The target is an inhibitor of vertebrate lysozyme from Sulfuritalea hydrogenivorans. The site centres on an exposed strand edge, flanked by a helix and the start of the chain.

Target sequence: MRLRFAPVSKTFRSIAVAHGLLLSISATAADYPWTLLKSPTFKTAYFKMLGPNQNAPWLRKLHGPSAPVEYVQLVSRNEEFVLLDVCKPHDCGNTNALILYSEARGAAFALLFTDGTAKYLGSPPDDVKDTLSHHFEKRRSK

Starting binder, an 82-residue minibinder: PPPPDDEIQFPGEYEGMTFEEARAFLRRHVGDPEVRELLLAGLDRVEARHRDRPIVIREMEYDPRRGLITIYYRPADAAAAQ

In silico complex, binder last:
């Protein structure tokens, strides 16, 4: 049995228009992917995971289109991951990444998609790998 | 018309359920008591970790083939204030 409660697929664009310019929200409180680069522990784990992929500016700076940071509780492991869902500007369909970061573990893991090829970064254990691939498949099936 | 190919449409960042709505959903729709209790316990742990800010539960999932139980969540729009 697979139990899912998916969010409403249709997004109310007025929320996006009411963007942070009207709300003086702290970058740390709103948690967008780029704000995590201010954390030394995230930065260390993230760039170790990226390796040579940090030569791509959209990965190094995390400034491309993205959702706000989400969190994933892996219940069987009782572990919280920060989930980043980012893409390369103007090429989001062909070039994108899902990142799971565990502060408790000090480690980051990713599924990097580039021009039809998906690649895991950071040597994720099987349950993290399954979480990344499942989220990727859901996003593509819209 | 669908959005352009180079723009990923992210679901509404504030869509989802409160903790109580998520619990009610699990009690109503999950018949397997072991799975239901694991997800309820997972919600309790997330709630305890984040009591100081409002949380939206975006998705809950059980994949029996992998033994994977996951809860996706994010701070609500007003969660920027602490």
């Amino acid at each position: 049995m697979r139990l899912r409660f998916a969010p409403v697929s249709k997004t109310f664009r007025s929320i996006a228009v009411a963007h942070g310019l009207l709300l003086s929200i702290s970058a740390t409180a709103a948690d967008y992917p780029w704000t995590l680069l201010k954390s030394p522990t995230f930065k260390t784990a993230y760039f170790k995971m990226l390796g040579p992929n940090q030569n791509a500016p959209w990965l190094r700076k995390l400034h491309g289109p993205s959702a706000p940071v989400e969190y994933v509780q892996l219940v069987s492991r009782n572990e919280e991951f920060v989930l980043l869902d980012v893409c390369k500007p103007h090429d989001c369909g062909n070039t994108n990444a899902l990142i799971l970061y565990s502060e408790a573990r000090g480690a980051a893991f990713a599924l990097l998609f580039t021009d039809g090829t998906a690649k895991y970064l950071g040597s994720p254990p099987d349950d993290v790998k399954d979480t990344l691939s499942h989220h990727f498949e859901k996003r593509r099936s819209k | 018309p669908p959005p352009p190919d180079d723009e990923i449409q992210f679901p509404g960042e504030y869509e989802g359920m409160t903790f109580e709505e998520a619990r009610a959903f699990l009690r109503r729709h999950v018949g397997d008591p072991e799975v239901r209790e694991l997800l309820l316990a997972g919600l309790d742990r997330v709630e305890a970790r984040h009591r100081d800010r409002p949380i939206v539960i975006r998705e809950m999932e059980y994949d029996p083939r992998r033994g994977l139980i996951t809860i996706y969540y994010r701070p609500a729009d007003a969660a920027a204030a602490q």

The binder's second strand pairs with that edge, with backbone hydrogen bonds from binder I69, I71 and Y73 to target V75, Q73 and Y71, respectively. All structures here are computed, and each swap's effect is inferred from the predicted interface rather than measured. Each candidate is built on and compared with the baseline, the best design so far. The modelled pose generally shifts as well, so distant contacts can change.

## Candidate 1

Upon E13K and R58Y, the complex is predicted to form less readily. On the binder's first strand, R58 trades a salt bridge with target E70 for a tyrosine hydrogen bond. Loop residue K13 leaves target P68 and bridges to E70 instead, perhaps a poor replacement. Binder F10 also loses its packing on target P65, S66 and A67.

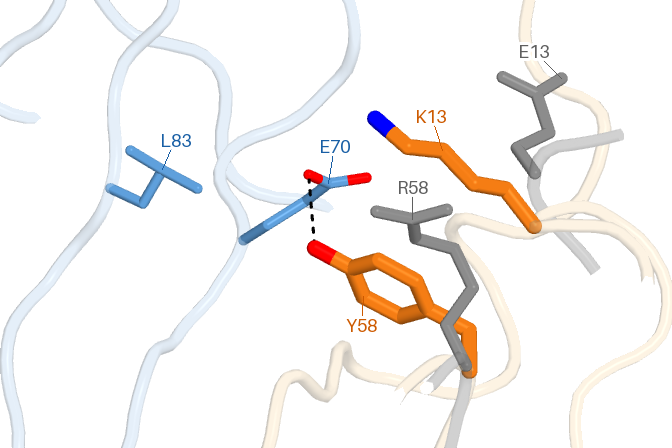
R58Y and E13K near target E70 and L83, with the old binder overlaid on the new pose; old side chains are gray, new ones orange and target residues blue. Here and below, any dashes link polar atoms that lie close in one sampled model; the text counts only contacts that most of the models share.

## Candidate 2

Judged against the baseline, the V30A and R74E variant's modelled hold is looser. The shortened loop residue 30 no longer reaches target L3. On the pairing strand, R74E replaces a salt bridge to target E70 with a like charge. Either change could be responsible.

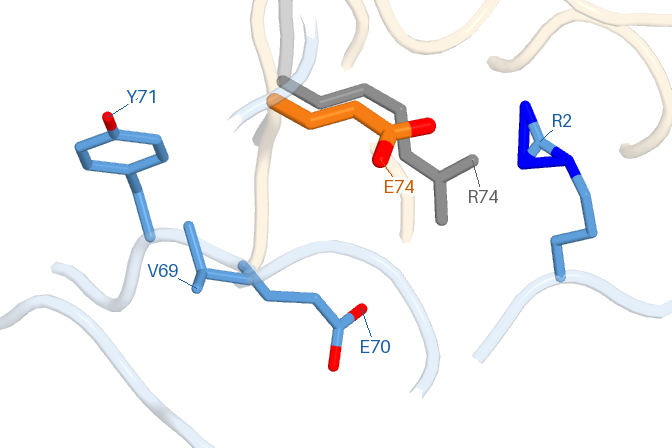
R74E with target R2, V69, E70 and Y71.

## Candidate 3

With P11T and L39F installed, the binder is expected to be equivalent. Its loop residue 11 begins to graze target F5, while helix residue 39 stops grazing target L3. Binder F10 loses the same packing as in candidate 1, so that contact looks dispensable.

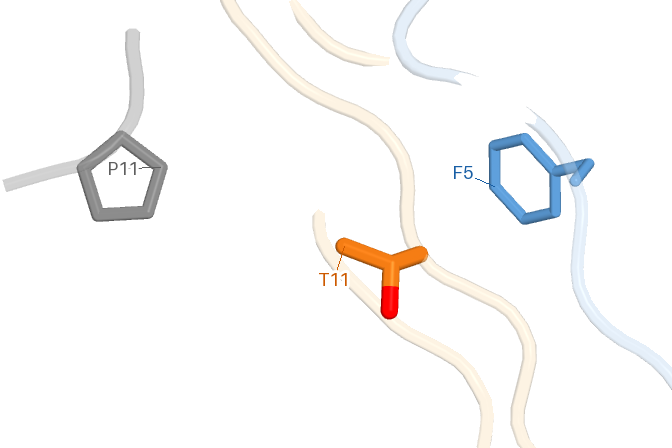
P11T near target F5, with the old binder overlaid on the new pose.

## Candidate 4

Predicted affinity after E13R and E15D stands level with the baseline's. These loop residues give up target P68 and V8, respectively, at no apparent cost. Since position 13 tolerates a positive charge here, R58Y becomes the likelier cause in candidate 1, though it is never tested alone.

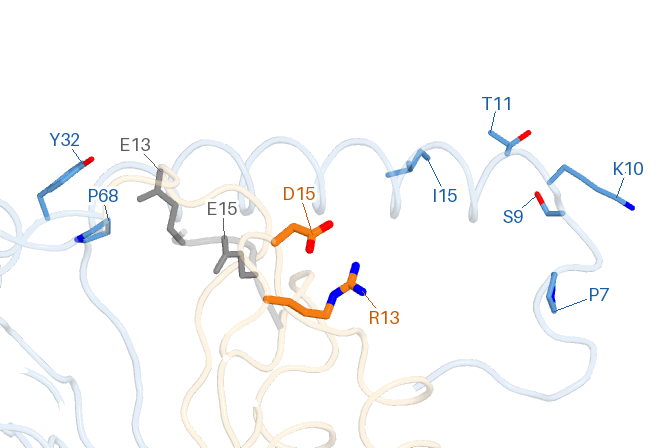
E13R and E15D with target residues including P7, K10 and P68.

## Candidate 5

Upon R53L and I71K, the complex is predicted to form far less readily, and no reliable pose emerges. In the baseline, loop residue R53 only brushes target Y71, whereas I71 pairs with target Q73 and packs against target V75. A charged lysine in that nonpolar spot plausibly disrupts the strand pairing.

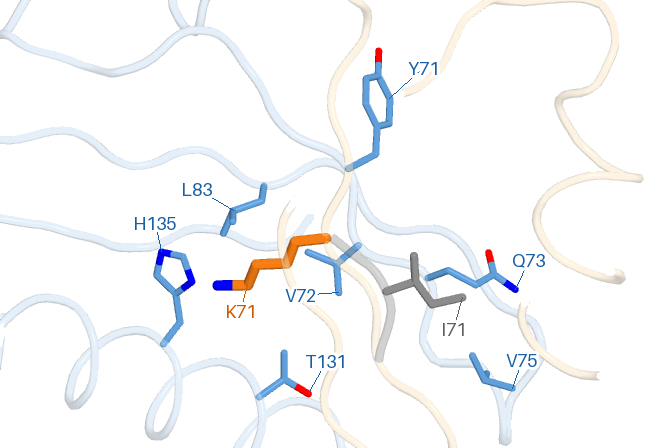
I71K overlaid on the baseline pose, near target V72, Q73 and V75.

## Candidate 6

The Y14I and R45H variant's computed hold is neither firmer nor looser than the baseline's. Loop position 14 has no steady target contact with either residue. On the binder's second helix, H45 still lies against target N78 and adds a hydrogen bond to it, without a net gain.

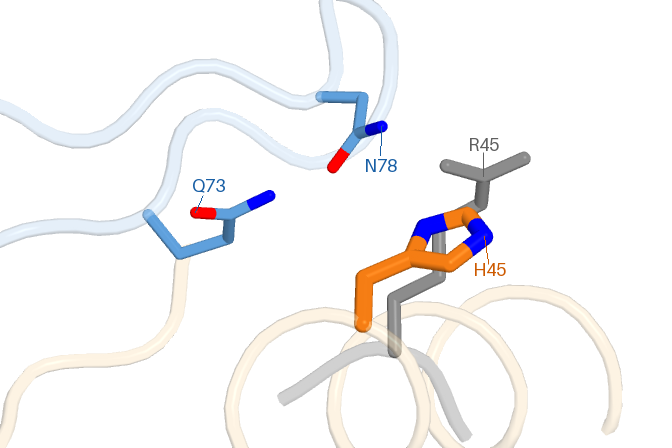
R45H beside target Q73 and N78.

## Candidate 7

With E61L and R74N installed, the binder is expected to be inferior. On its first strand, L61 still packs against target R4 and H134 but loses the hydrogen bond to H134 and the salt bridge to target K138. Binder N74 cannot keep the salt bridge to target E70. Both candidates that remove R74 fall back, suggesting that its charge matters.

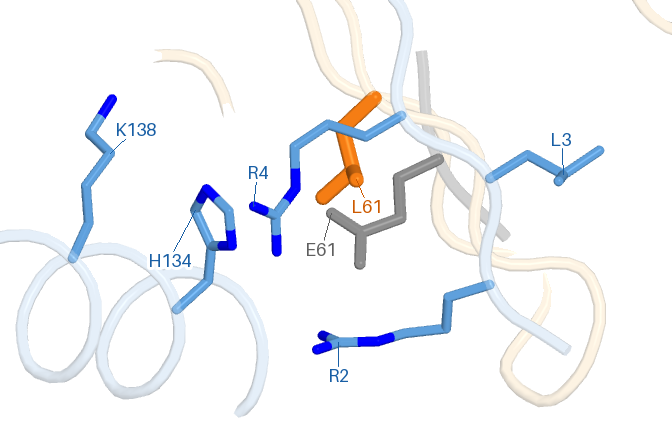
E61L among target R4, H134 and K138.

## Candidate 8

Predicted affinity after I69A and Y72R stands above the baseline's. Both sit on the pairing strand. A69 keeps its backbone bond and packing with target V75, and binder L38 now joins it there, perhaps using the freed space. Binder R72 retains the tyrosine's packing on target V72 and L83 and adds a salt bridge to target E70: arginine offers both a greasy stem and a charged tip. The credit cannot be divided, and both swaps enter the baseline.

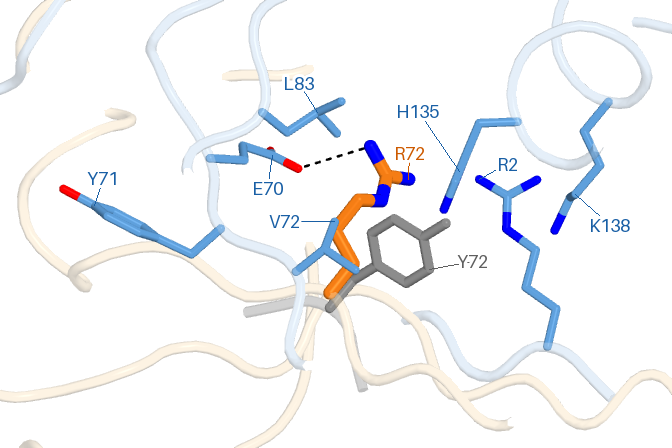
Y72R with target E70, V72, L83 and H135.

## Candidate 9

Upon M17A and I71L, the complex is predicted to form less readily. Loop residue 17 has no steady contact in this baseline and only grazes target F5 as alanine. Binder L71 keeps the backbone bond to target Q73 but loses the packing on target V75. Isoleucine branches close to the backbone, which generally suits strands better than leucine's shape.

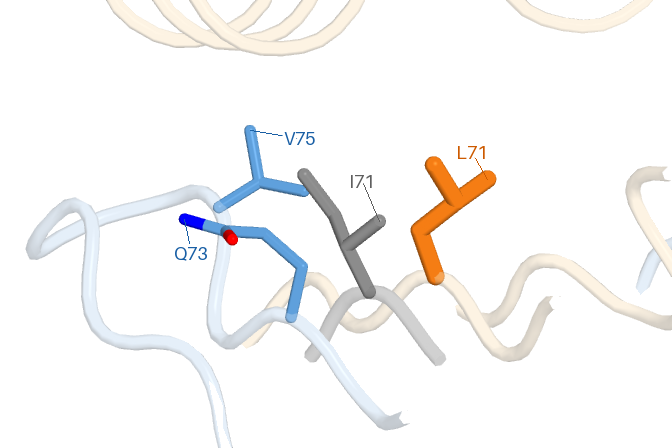
I71L beside target Q73 and V75.

## Candidate 10

Against the baseline, the R45V and Y73F variant's modelled hold is firmer. Binder F73 keeps its backbone bond to target Y71 and its packing on target Y71 and E80, losing only the hydroxyl's bond to E80. Helix residue V45 now just brushes target Q73 and N78, and binder L68 gains packing on target L74. Shedding polar groups may make the interface cheaper to bury, but the contacts do not settle the cause. Both swaps are carried forward.

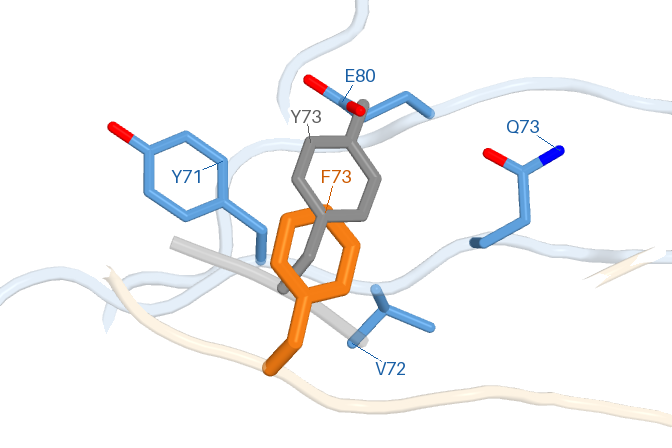
Y73F with target Y71, Q73 and E80.

## Candidate 11

With P11K and E59L installed, the binder is expected to be equivalent. Loop residue 11 stays clear of the target. On the first strand, L59 gives up a salt bridge to target K138 and only skims target H135. That bridge seems expendable, possibly because binder E61 also pairs with K138.

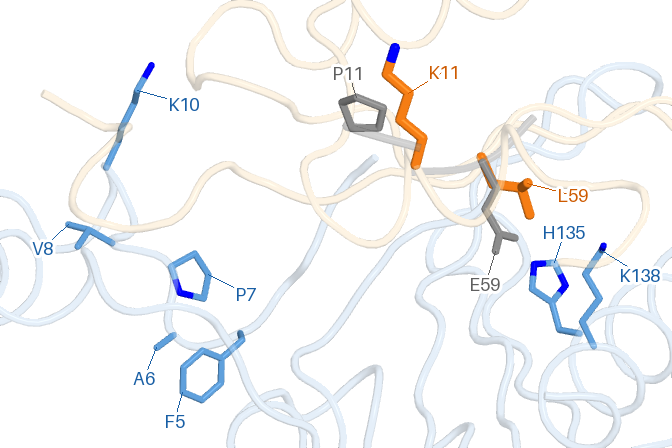
E59L and P11K with target residues including F5, H135 and K138.

## Candidate 12

Predicted affinity after E61Q and R72V stands level with the baseline's. Binder Q61 loses the salt bridge to target K138 but hydrogen-bonds to target H134. The binder's new V72 packs against target E70, giving up the salt bridge and the contacts with target V72, L83 and H135. Arginine is apparently not essential here, which cautions against crediting it alone for candidate 8.

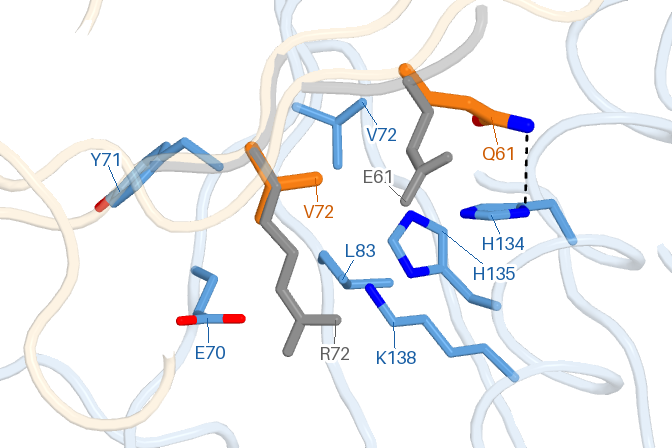
R72V and E61Q near target E70, V72, H134 and K138.

## Candidate 13

Upon G12A and V46A, the complex is predicted to form less readily. On the second helix, V46 rests against target Q73, which alanine scarcely reaches. Binder F73 also loses its packing on target E80. Loop position 12 has no steady contact either way, so the lost bulk at 46 is the likelier explanation.

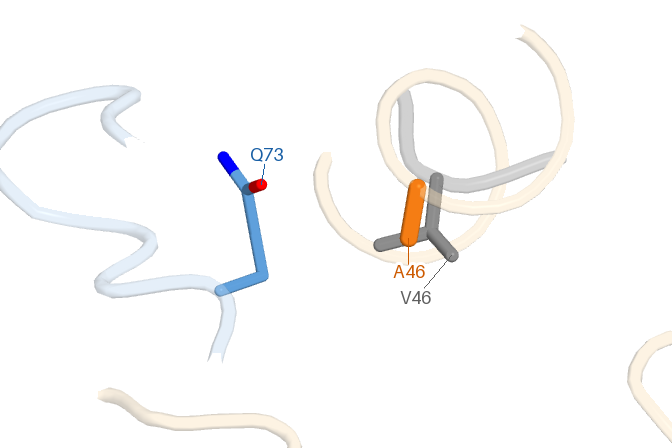
V46A beside target Q73.

## Candidate 14

The R51A and Y62H variant's computed hold matches the baseline's. Loop position 51 stays off the target, and strand position 62 loses only a glancing contact with target M1. The salt bridge from binder R66 to target D130 also disappears, without evident penalty.

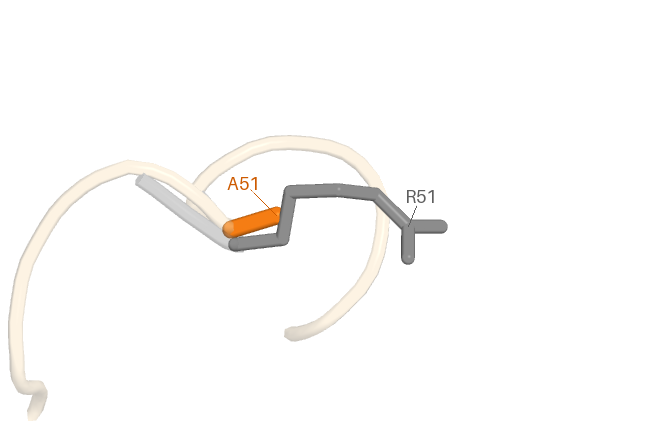
R51A, with no target residue close enough to draw.

## Candidate 15

With F10W and G12E installed, the binder is expected to be on a par with the baseline. Neither loop position contacts the target steadily, before or after, so the added bulk and charge seem to have nothing to act on.

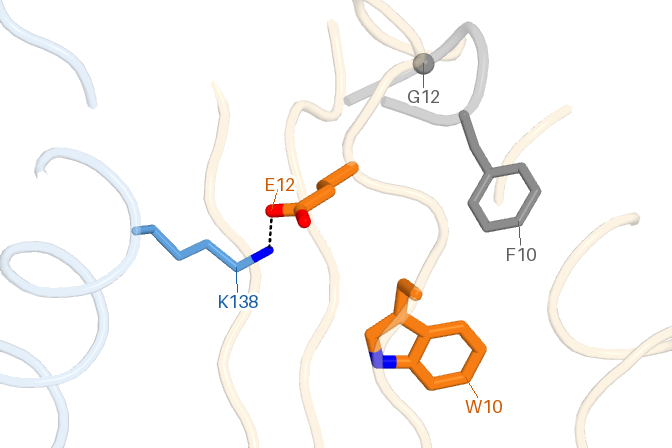
F10W and G12E with target K138, the old binder overlaid on the new pose.

## Candidate 16

Predicted affinity after A78Q and Q82M stands level with the baseline's. Near the binder's end, Q78 gains packing on target A30, while M82 stays out of contact. This peripheral touch appears to add little.

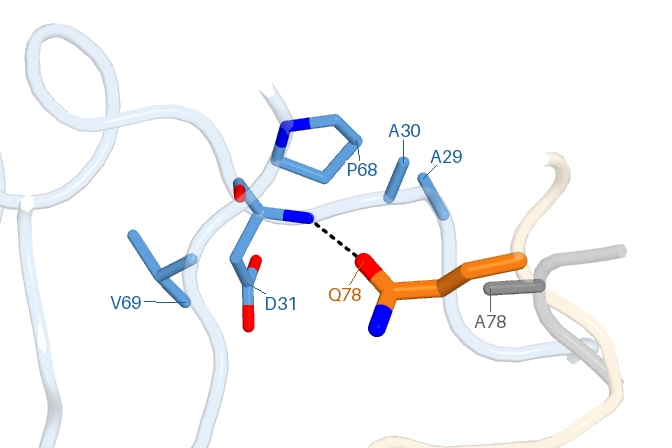
A78Q near target A29, A30 and D31.

## Candidate 17

Upon M60W and I71L, the complex is predicted to form less readily. On the first strand, W60 loses methionine's faint contact with target L3. This time binder L71 keeps both the backbone bond to target Q73 and the packing on target V75, so contacts do not explain the decline. Still, I71L has now accompanied two setbacks with different partners, suggesting a preference for isoleucine's shape.

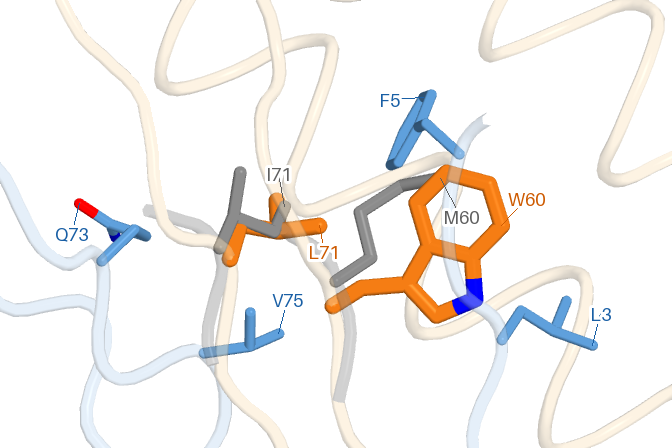
I71L and M60W with target L3, F5, Q73 and V75.

## Candidate 18

The P11S and A78P variant's modelled hold is neither firmer nor looser than the baseline's. Loop residue 11 again makes no steady contact, and binder P78 only brushes target T28. Both positions seem tolerant.

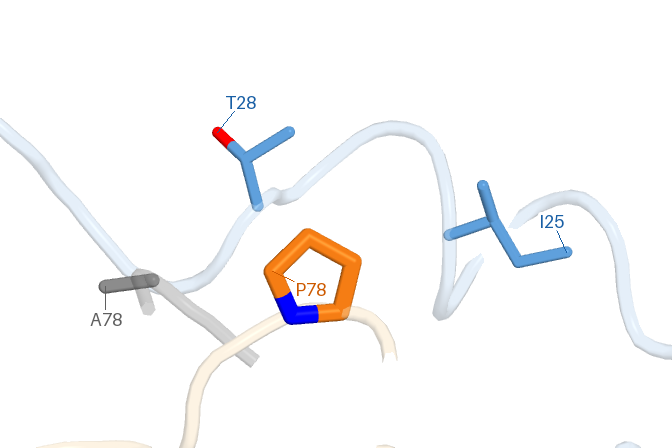
A78P near target I25 and T28, with the old binder overlaid on the new pose.

## What this target wants

The best design is candidate 10, carrying R45V, I69A, Y72R and Y73F. It is predicted to bind far better than the starting design, with a confidently modelled interface.

Final sequence: PPPPDDEIQFPGEYEGMTFEEARAFLRRHVGDPEVRELLLAGLDVVEARHRDRPIVIREMEYDPRRGLATIRFRPADAAAAQ

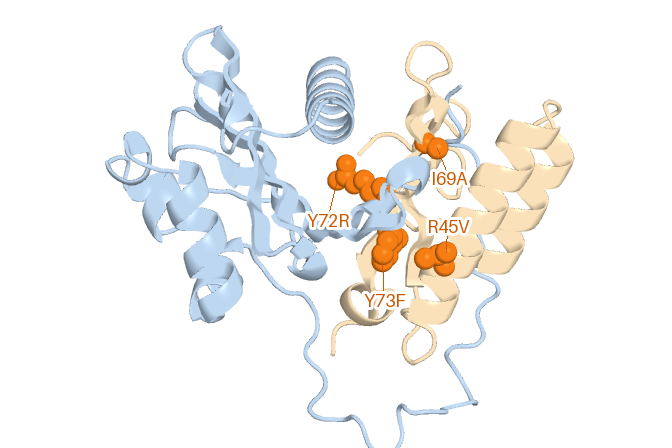
The final complex, with the target pale blue, the binder pale orange and the side chains changed from the start as orange spheres.

The predictions favor a binder strand paired with target Y71, Q73 and V75 through binder positions 73, 71 and 69. They favor mostly nonpolar side chains there: alanine suffices at 69, isoleucine is preferred at 71, and phenylalanine suits 73. Binder V46 and L38 add packing against target Q73 and V75 from the neighbouring helix.

Near target E70, the predictions favor keeping binder R58 and R74, while position 72 accepts arginine or valine. Facing target H134 and K138, binder position 61 appears to suit glutamate or glutamine. Binder positions 10, 11, 13, 15 and 78 offer little in the variants tried.

Avoid lysine or leucine at binder position 71, shrinking V46, and replacing R58 or R74. Because every swap came with a partner, these preferences remain inferences, best supported at positions 71 and 74, where setbacks recur.